Side-chain edits to a nanobody directed at ClpS

A leucine on one helix of the target, the ATP-dependent Clp protease adapter protein ClpS, marked the spot where CDR1, CDR2 and the framework of the starting nanobody converged. Nothing was measured in a laboratory: all structures were computed, as was the effect of each edit.

Target sequence: MGLMNSATLPRADEDVDTRRAPETPWQTVVWNDPVNLMSYVTHVFRTYFGFSAQRAESLMLAVHHEGHAVVAEGAREQMELHVHAMHDYGLSATVRKAPE

Starting nanobody: QVQLQESGGGLVQAGGSLRLSCAASGNISSDDIMGWYRQAPGKEREFVAGINWRGITIYADSVKGRFTISRDNAKNTVYLQMNSLKPEDTAVYYCAVFERRPDGVGGAASYWGQGTQVTVSS

A model of the two together, with the target as the first chain:
């Protein structure tokens, strides 16, 4: 007996309607960098992303204490744009596919 | 519902200039992020330039100093001024619009144009 292929995991018609659906989630990850001051990182998060002071500080603390933080999620190309922006500010950043 | 129309592509000699335009119609927010991407034959689509809702501009290293992105919020139009064009700039150029999510969380919708050909001859 061959492996039963249910073929029902994704519906084709659900996948076709992507004009309204969010893209497969990708993430912009900012990594800890011992060169940059914590206050500078907070400033970048406020200035570029428009985060509140509390959100920007929380994310900066995650970068400092956890070594990284997810700062944005969405389409791969948008996350790549954010990585370019972070590099312009002198921060270390990458794009990754969101974990499940 | 959201439609993007690119214009301004064509054939140009190396060293020349072109100005691309992308007009967005439909339910577009002034908070959306707009950008340009390009794809040459046999290569992956790559980032060229972007502009966010605050007017912050971002450029790929390969185009810095030669390309300038700008937007007209009243017309929901983004422009790409391309100067000092090189044969390696030959590609189909795509306009993109990304919904801004204020909290930065969740899947934001993205919209793409049909593309416009830019060909730079030596």

Numbering ran sequentially along each chain, without an antibody scheme. Binder I33, F47 and I58 rested on that leucine, target L81. Binder Y37, F98 and W112 gathered around target E77, binder I56 lay against target Y48, and binder K64 formed a salt bridge with target D88. Each step edited the best nanobody so far, termed the parent.

Step 1. When I33Q and F98T were applied, predicted binding weakened sharply. CDR1 residue I33 had packed on target L81, and CDR3 residue F98 on target A75, E77 and Q78. The variant could not be placed reliably and was dropped. Lost hydrophobic surface was a plausible cause, though neither edit was tested alone.

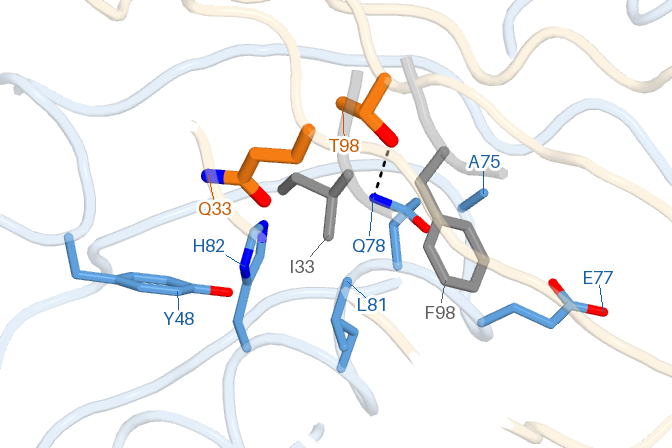
I33Q and F98T near target A75, E77, Q78 and L81, with old side chains gray, new ones orange and target residues blue. The close-ups each come from a single predicted structure, whose polar contacts are dashed; the text counts only contacts that most of the models share.

Step 2. A109W was judged a heavy loss for predicted binding. In CDR3, A109 had only grazed target R20, and with tryptophan no dependable complex emerged. The large indole may have lacked room. The parent was retained.

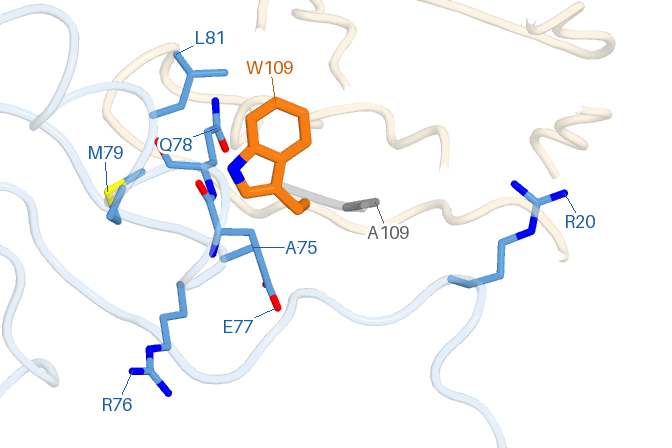
A109W laid onto the parent's pose, near target R20, A75, E77 and Q78.

Step 3. Swapping in I58T gave a stronger predicted binder, which became the parent. In CDR2, isoleucine had packed on target L81, H84 and A85, and threonine kept the H84 and A85 contacts. A smaller branched side chain bearing a hydroxyl probably suited this partly polar stretch of helix near target D88.

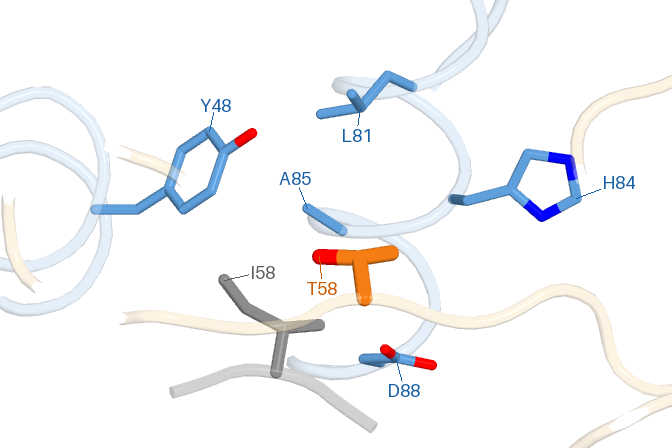
I58T beside target L81, H84, A85 and D88.

Step 4. With G50I, N52A and G106N, the modelled interaction was severely undermined. In CDR2, G50 had skimmed target L81 and N52 had hydrogen-bonded to the backbone of target Y48; G106 in CDR3 had brushed target E73. The variant found no credible binding position and was discarded. Losing the asparagine amide or replacing either flexible glycine could have been responsible.

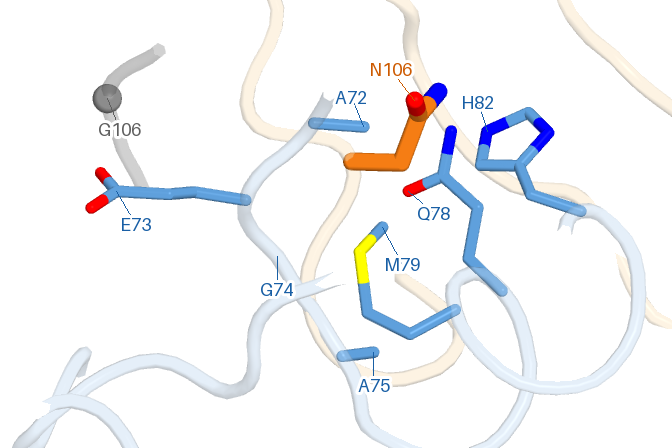
G106N laid onto the parent's pose, near target E73, G74 and A75.

Step 5. In the presence of G50D and Y59L, predicted binding appeared greatly diminished. Both CDR2 residues had made only marginal contact, G50 with target L81 and Y59 with target H84 and D88. The resulting placement was uncertain, and the parent stood. A carboxylate beside leucine may have been costly, but both variants at binder position 50 carried other edits.

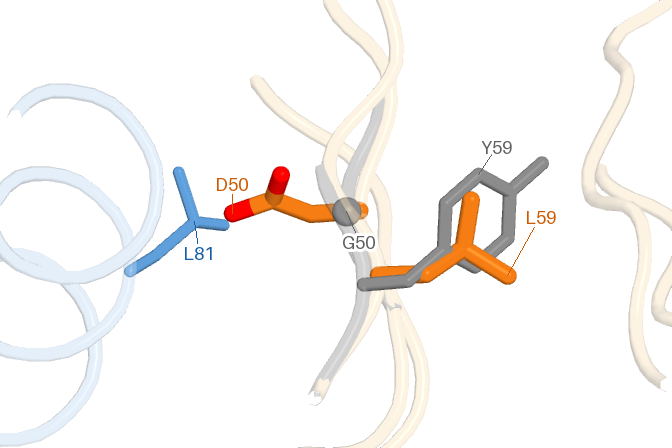
G50D and Y59L laid onto the parent's pose, with target L81.

Step 6. Once G107P, A108G and A109Q were introduced, predicted binding strengthened, and all three were carried forward. The binder shifted: P107 came just within reach of target G74, position 108 lost its light touch on target Q78, and position 109 grazed target R20 instead of R19. Such faint contacts explained little. Proline next to glycine may have favored a better CDR3 shape.

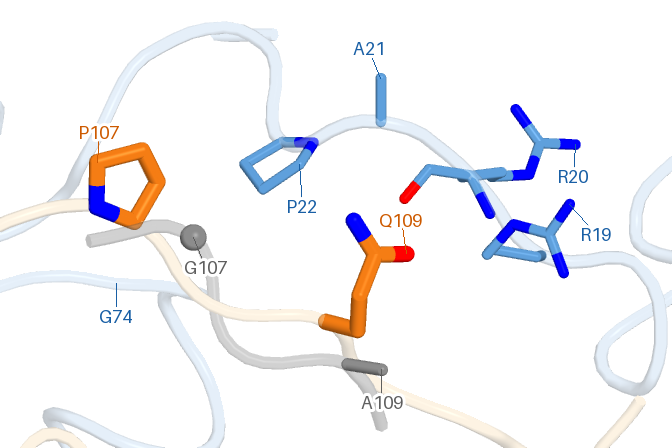
G107P and A109Q near target R19, R20 and G74.

Step 7. R54Y with S110D counted as a major setback for predicted binding and was not kept. In CDR2, R54 had hydrogen-bonded to the backbone of target R46 and T47, whereas tyrosine packed on target G50. In CDR3, D110 pressed on target A75, which serine had merely approached. The nanobody moved, and its D103 lost a backbone hydrogen bond to target R55. The added packing perhaps failed to repay the lost polar contacts.

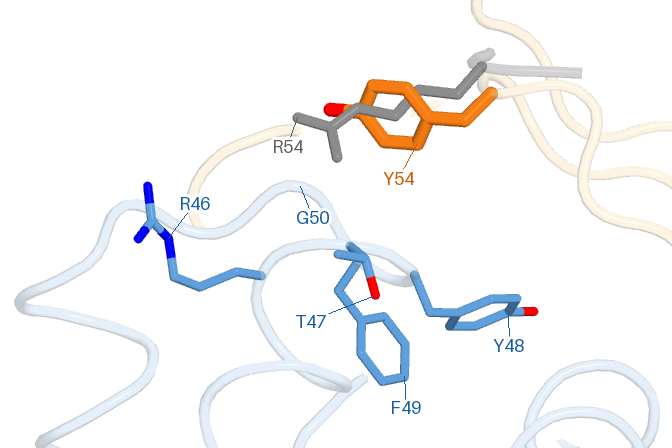
R54Y beside target R46, T47 and G50.

Step 8. Substituting W53G and Y111W improved predicted binding and supplied the next parent. CDR2 gave up the packing of W53 on target F49, while CDR3 position 111 made no lasting contact before or after. Binder D103 gained a hydrogen bond to the backbone of target S52, and binder R54 lost its bond to target R46. The benefit was presumably indirect and could not be assigned to either edit.

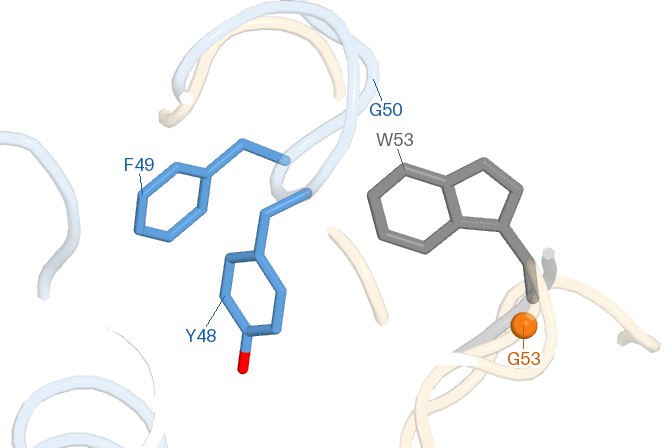
W53G near target Y48, F49 and G50.

Step 9. Owing to G108V, the computed interaction deteriorated markedly, so glycine stayed. G108 had brushed target E73, and valine brushed target Q78 instead. As the binder shifted, its D103 lost the bond to target S52 and its P107 left target P25. A β-branched residue may have been incompatible with this bend in CDR3.

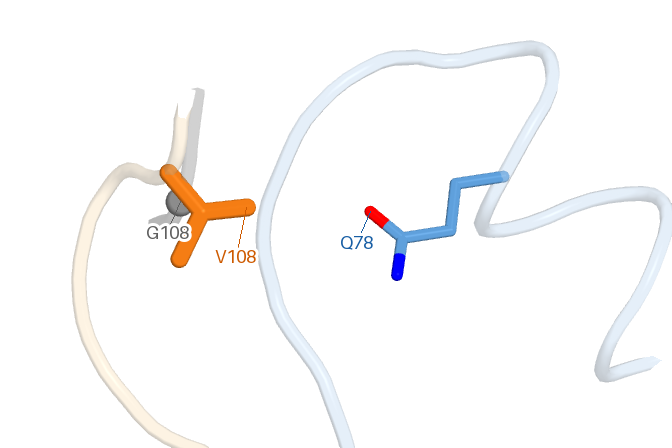
G108V beside target Q78.

Step 10. With S110G present, predicted binding looked far weaker, and the edit was dropped. Serine's slight contact with target A75 vanished and the binder moved. Its G104 gained a backbone hydrogen bond to target E73, but the contacts with target S52 and P25 were again lost. Glycine may have loosened the loop.

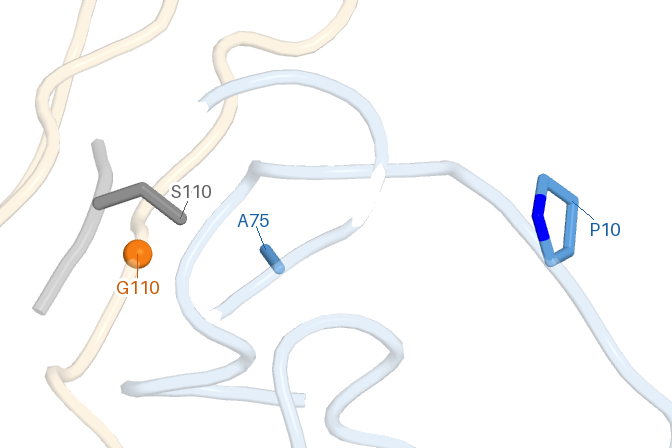
S110G near target P10 and A75.

Step 11. When S110L was applied, predicted binding fell steeply. Where serine had sat at the edge of target A75, leucine yielded no trustworthy complex, leaving no new contacts to explain the result. Serine was retained.

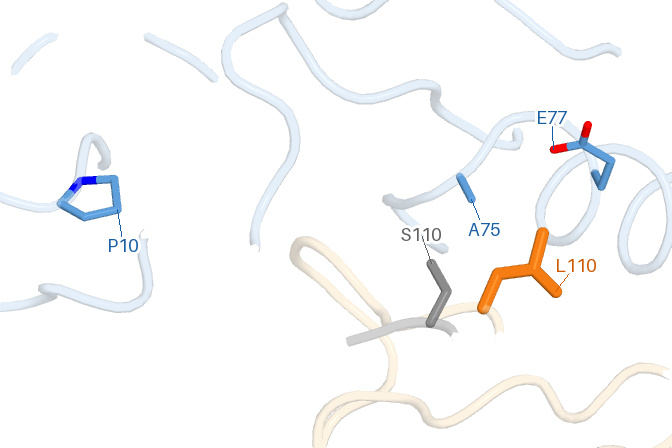
S110L near target P10, A75 and E77.

Step 12. T57K was rated roughly neutral for predicted binding and was not adopted. CDR2 residue T57 had grazed target D88, but lysine formed no stable contact, despite its complementary charge. Binder I33 and T58 lost packing on target L81, and T58 lost a hydrogen bond to target H84, at little apparent cost.

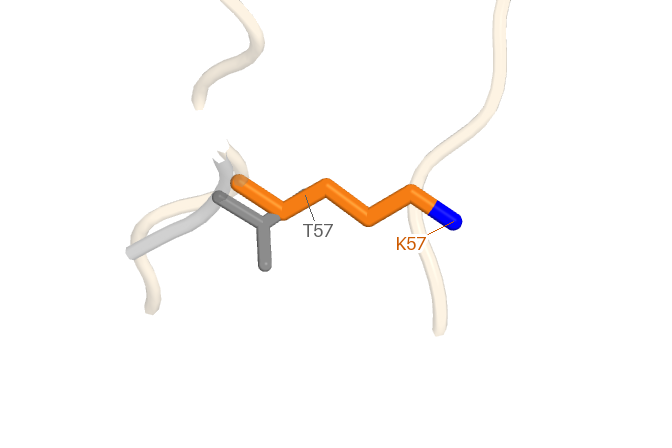
T57K, with no target residue close enough to be drawn.

Step 13. Swapping in T58V and F98Y left a weaker predicted binder, which was set aside. In this parent, T58 hydrogen-bonded to target D88 and to the backbone of target H84 and A85. Valine, lacking the hydroxyl, kept only packing and added target Y48. Y98 left target A75 and E77, kept Q78, and reached A72, M79, H82 and E73, bonding to the E73 backbone. In the shifted complex, binder Y37 lost its bond to target E77. The broader packing apparently did not compensate.

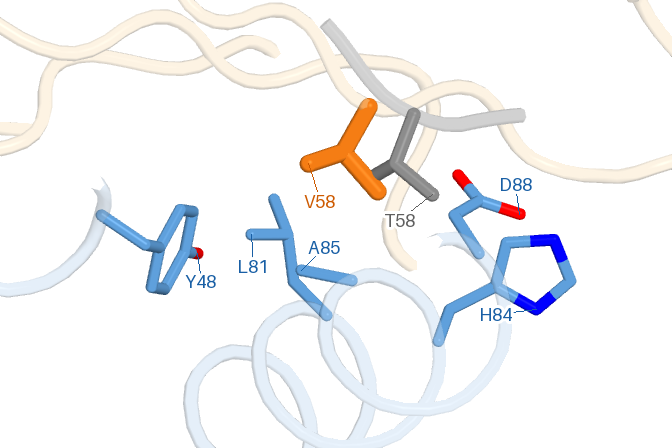
T58V among target Y48, L81, H84, A85 and D88.

Step 14. T58L, F98Q and G106K badly undermined the predicted interaction and were rejected. The nanobody docked differently: L58 lay on target Y40, V44, T47 and Y89, Q98 hydrogen-bonded to target N36, and K106 lost glycine's light contact with target E73. Removing both the hydroxyl and the aromatic ring may have cost the original site its hold.

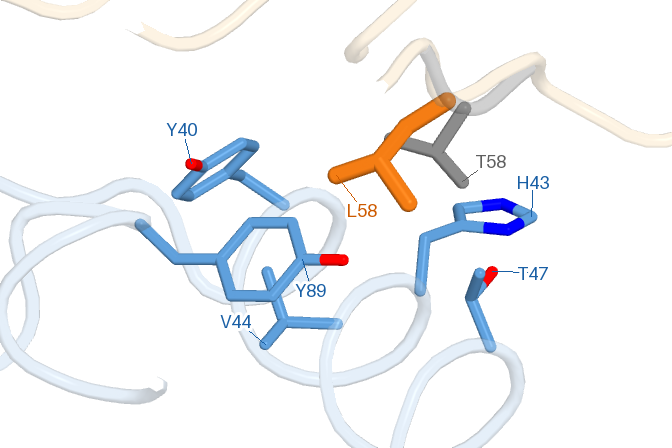
T58L with the parent laid onto the new pose, near target Y40, V44, T47 and Y89.

Step 15. In the presence of F98V, predicted binding appeared drastically reduced. The ring's packing on target A75, E77 and Q78 gave way to an unreliable placement. This single edit suggested that hydrophobicity was insufficient without phenylalanine's reach and flat face. F98 stayed.

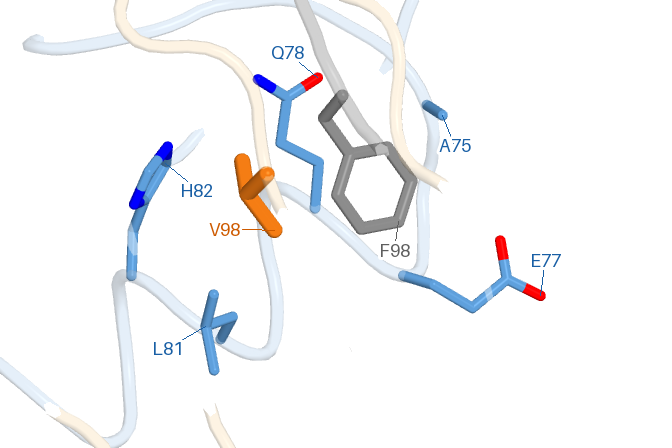
F98V near target A75, E77 and Q78.

Step 16. When I56L was introduced, predicted binding weakened, and the parent was kept. Both isomers packed from CDR2 on target T47 and Y48, but binder P107 lost contact with target P25. Branching may have mattered, although the local contacts did not show how.

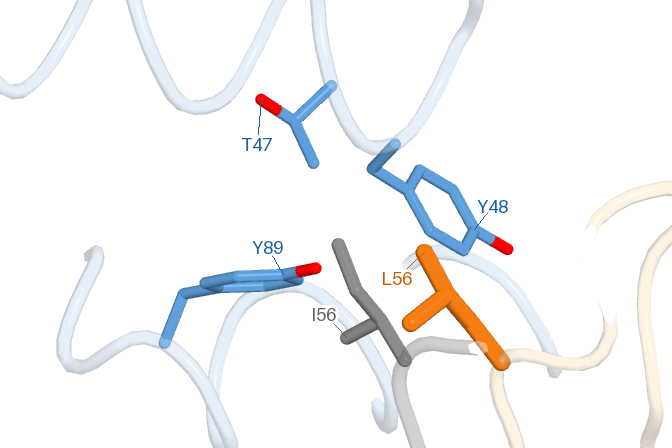
I56L beside target T47, Y48 and Y89.

Step 17. R100E, D103S and S110Y together were judged about neutral for predicted binding and were not adopted. In CDR3, E100 lost arginine's hydrogen bonds to the backbone of target F49 and G50. S103 kept only the backbone bond to target R55, while Y110 packed on target A75. The binder shifted, its I33 gaining target Q78 and its R54 trading a bond to target T47 for packing on F49. Gains may have offset losses, and bulk alone evidently did not rule out a residue at position 110.

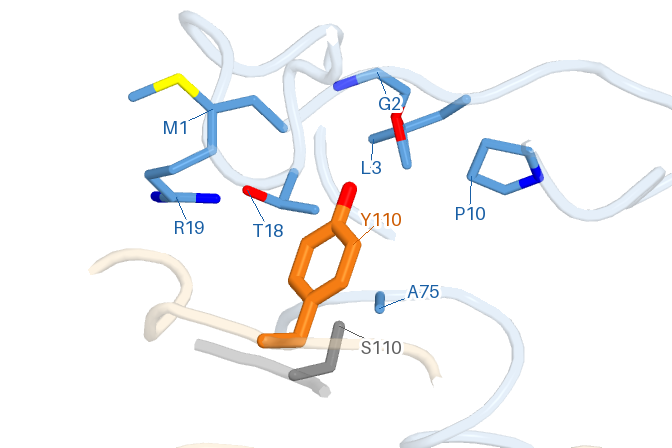
S110Y near target P10, R19 and A75.

Step 18. Substituting F98H left a much weaker predicted binder, and phenylalanine was retained. The complex shifted, and histidine packed only on target Q78, losing A75 and E77. Its smaller, more polar ring probably covered this patch poorly.

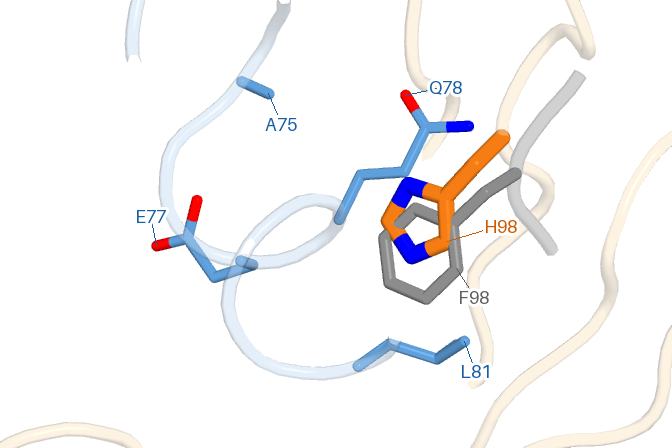
F98H beside target A75, E77 and Q78.

The best design was the parent made in step 8, carrying W53G, I58T, G107P, A108G, A109Q and Y111W. Its interface was modelled with confidence, and its predicted binding far exceeded that of the start.

Final nanobody: QVQLQESGGGLVQAGGSLRLSCAASGNISSDDIMGWYRQAPGKEREFVAGINGRGITTYADSVKGRFTISRDNAKNTVYLQMNSLKPEDTAVYYCAVFERRPDGVGPGQSWWGQGTQVTVSS

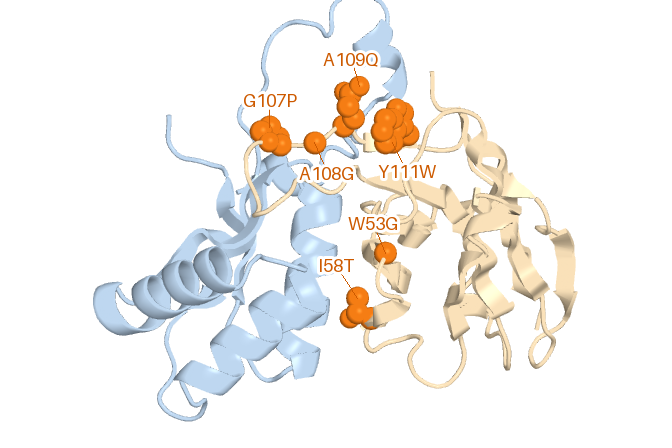
The final complex, with ClpS pale blue, the nanobody pale orange and side chains differing from the start as orange spheres.

The predictions favored a binder that covered the ClpS helix from E77 to D88 with closely fitted side chains. Target A75, E77 and Q78 called for phenylalanine at binder position 98, and target H84, A85 and D88 for a small hydroxyl-bearing residue, threonine, at 58. Hydrophobic I33 and F47 covered target L81, while Y37, W112 and K64, never edited, engaged target E77 and D88. Target T47 and Y48 preferred isoleucine to leucine at binder position 56. Polar N52, R54, R100 and D103 bonded to the target backbone between T47 and R55, though none was tested alone.

In CDR3, the models favored P107 and G108, with the proline resting on target P25 and E73. They argued against smaller side chains at binder position 98, valine at 108, tryptophan at 109, and glycine or leucine at 110. Replacing binder G50 also fared poorly, though only in combination with other edits.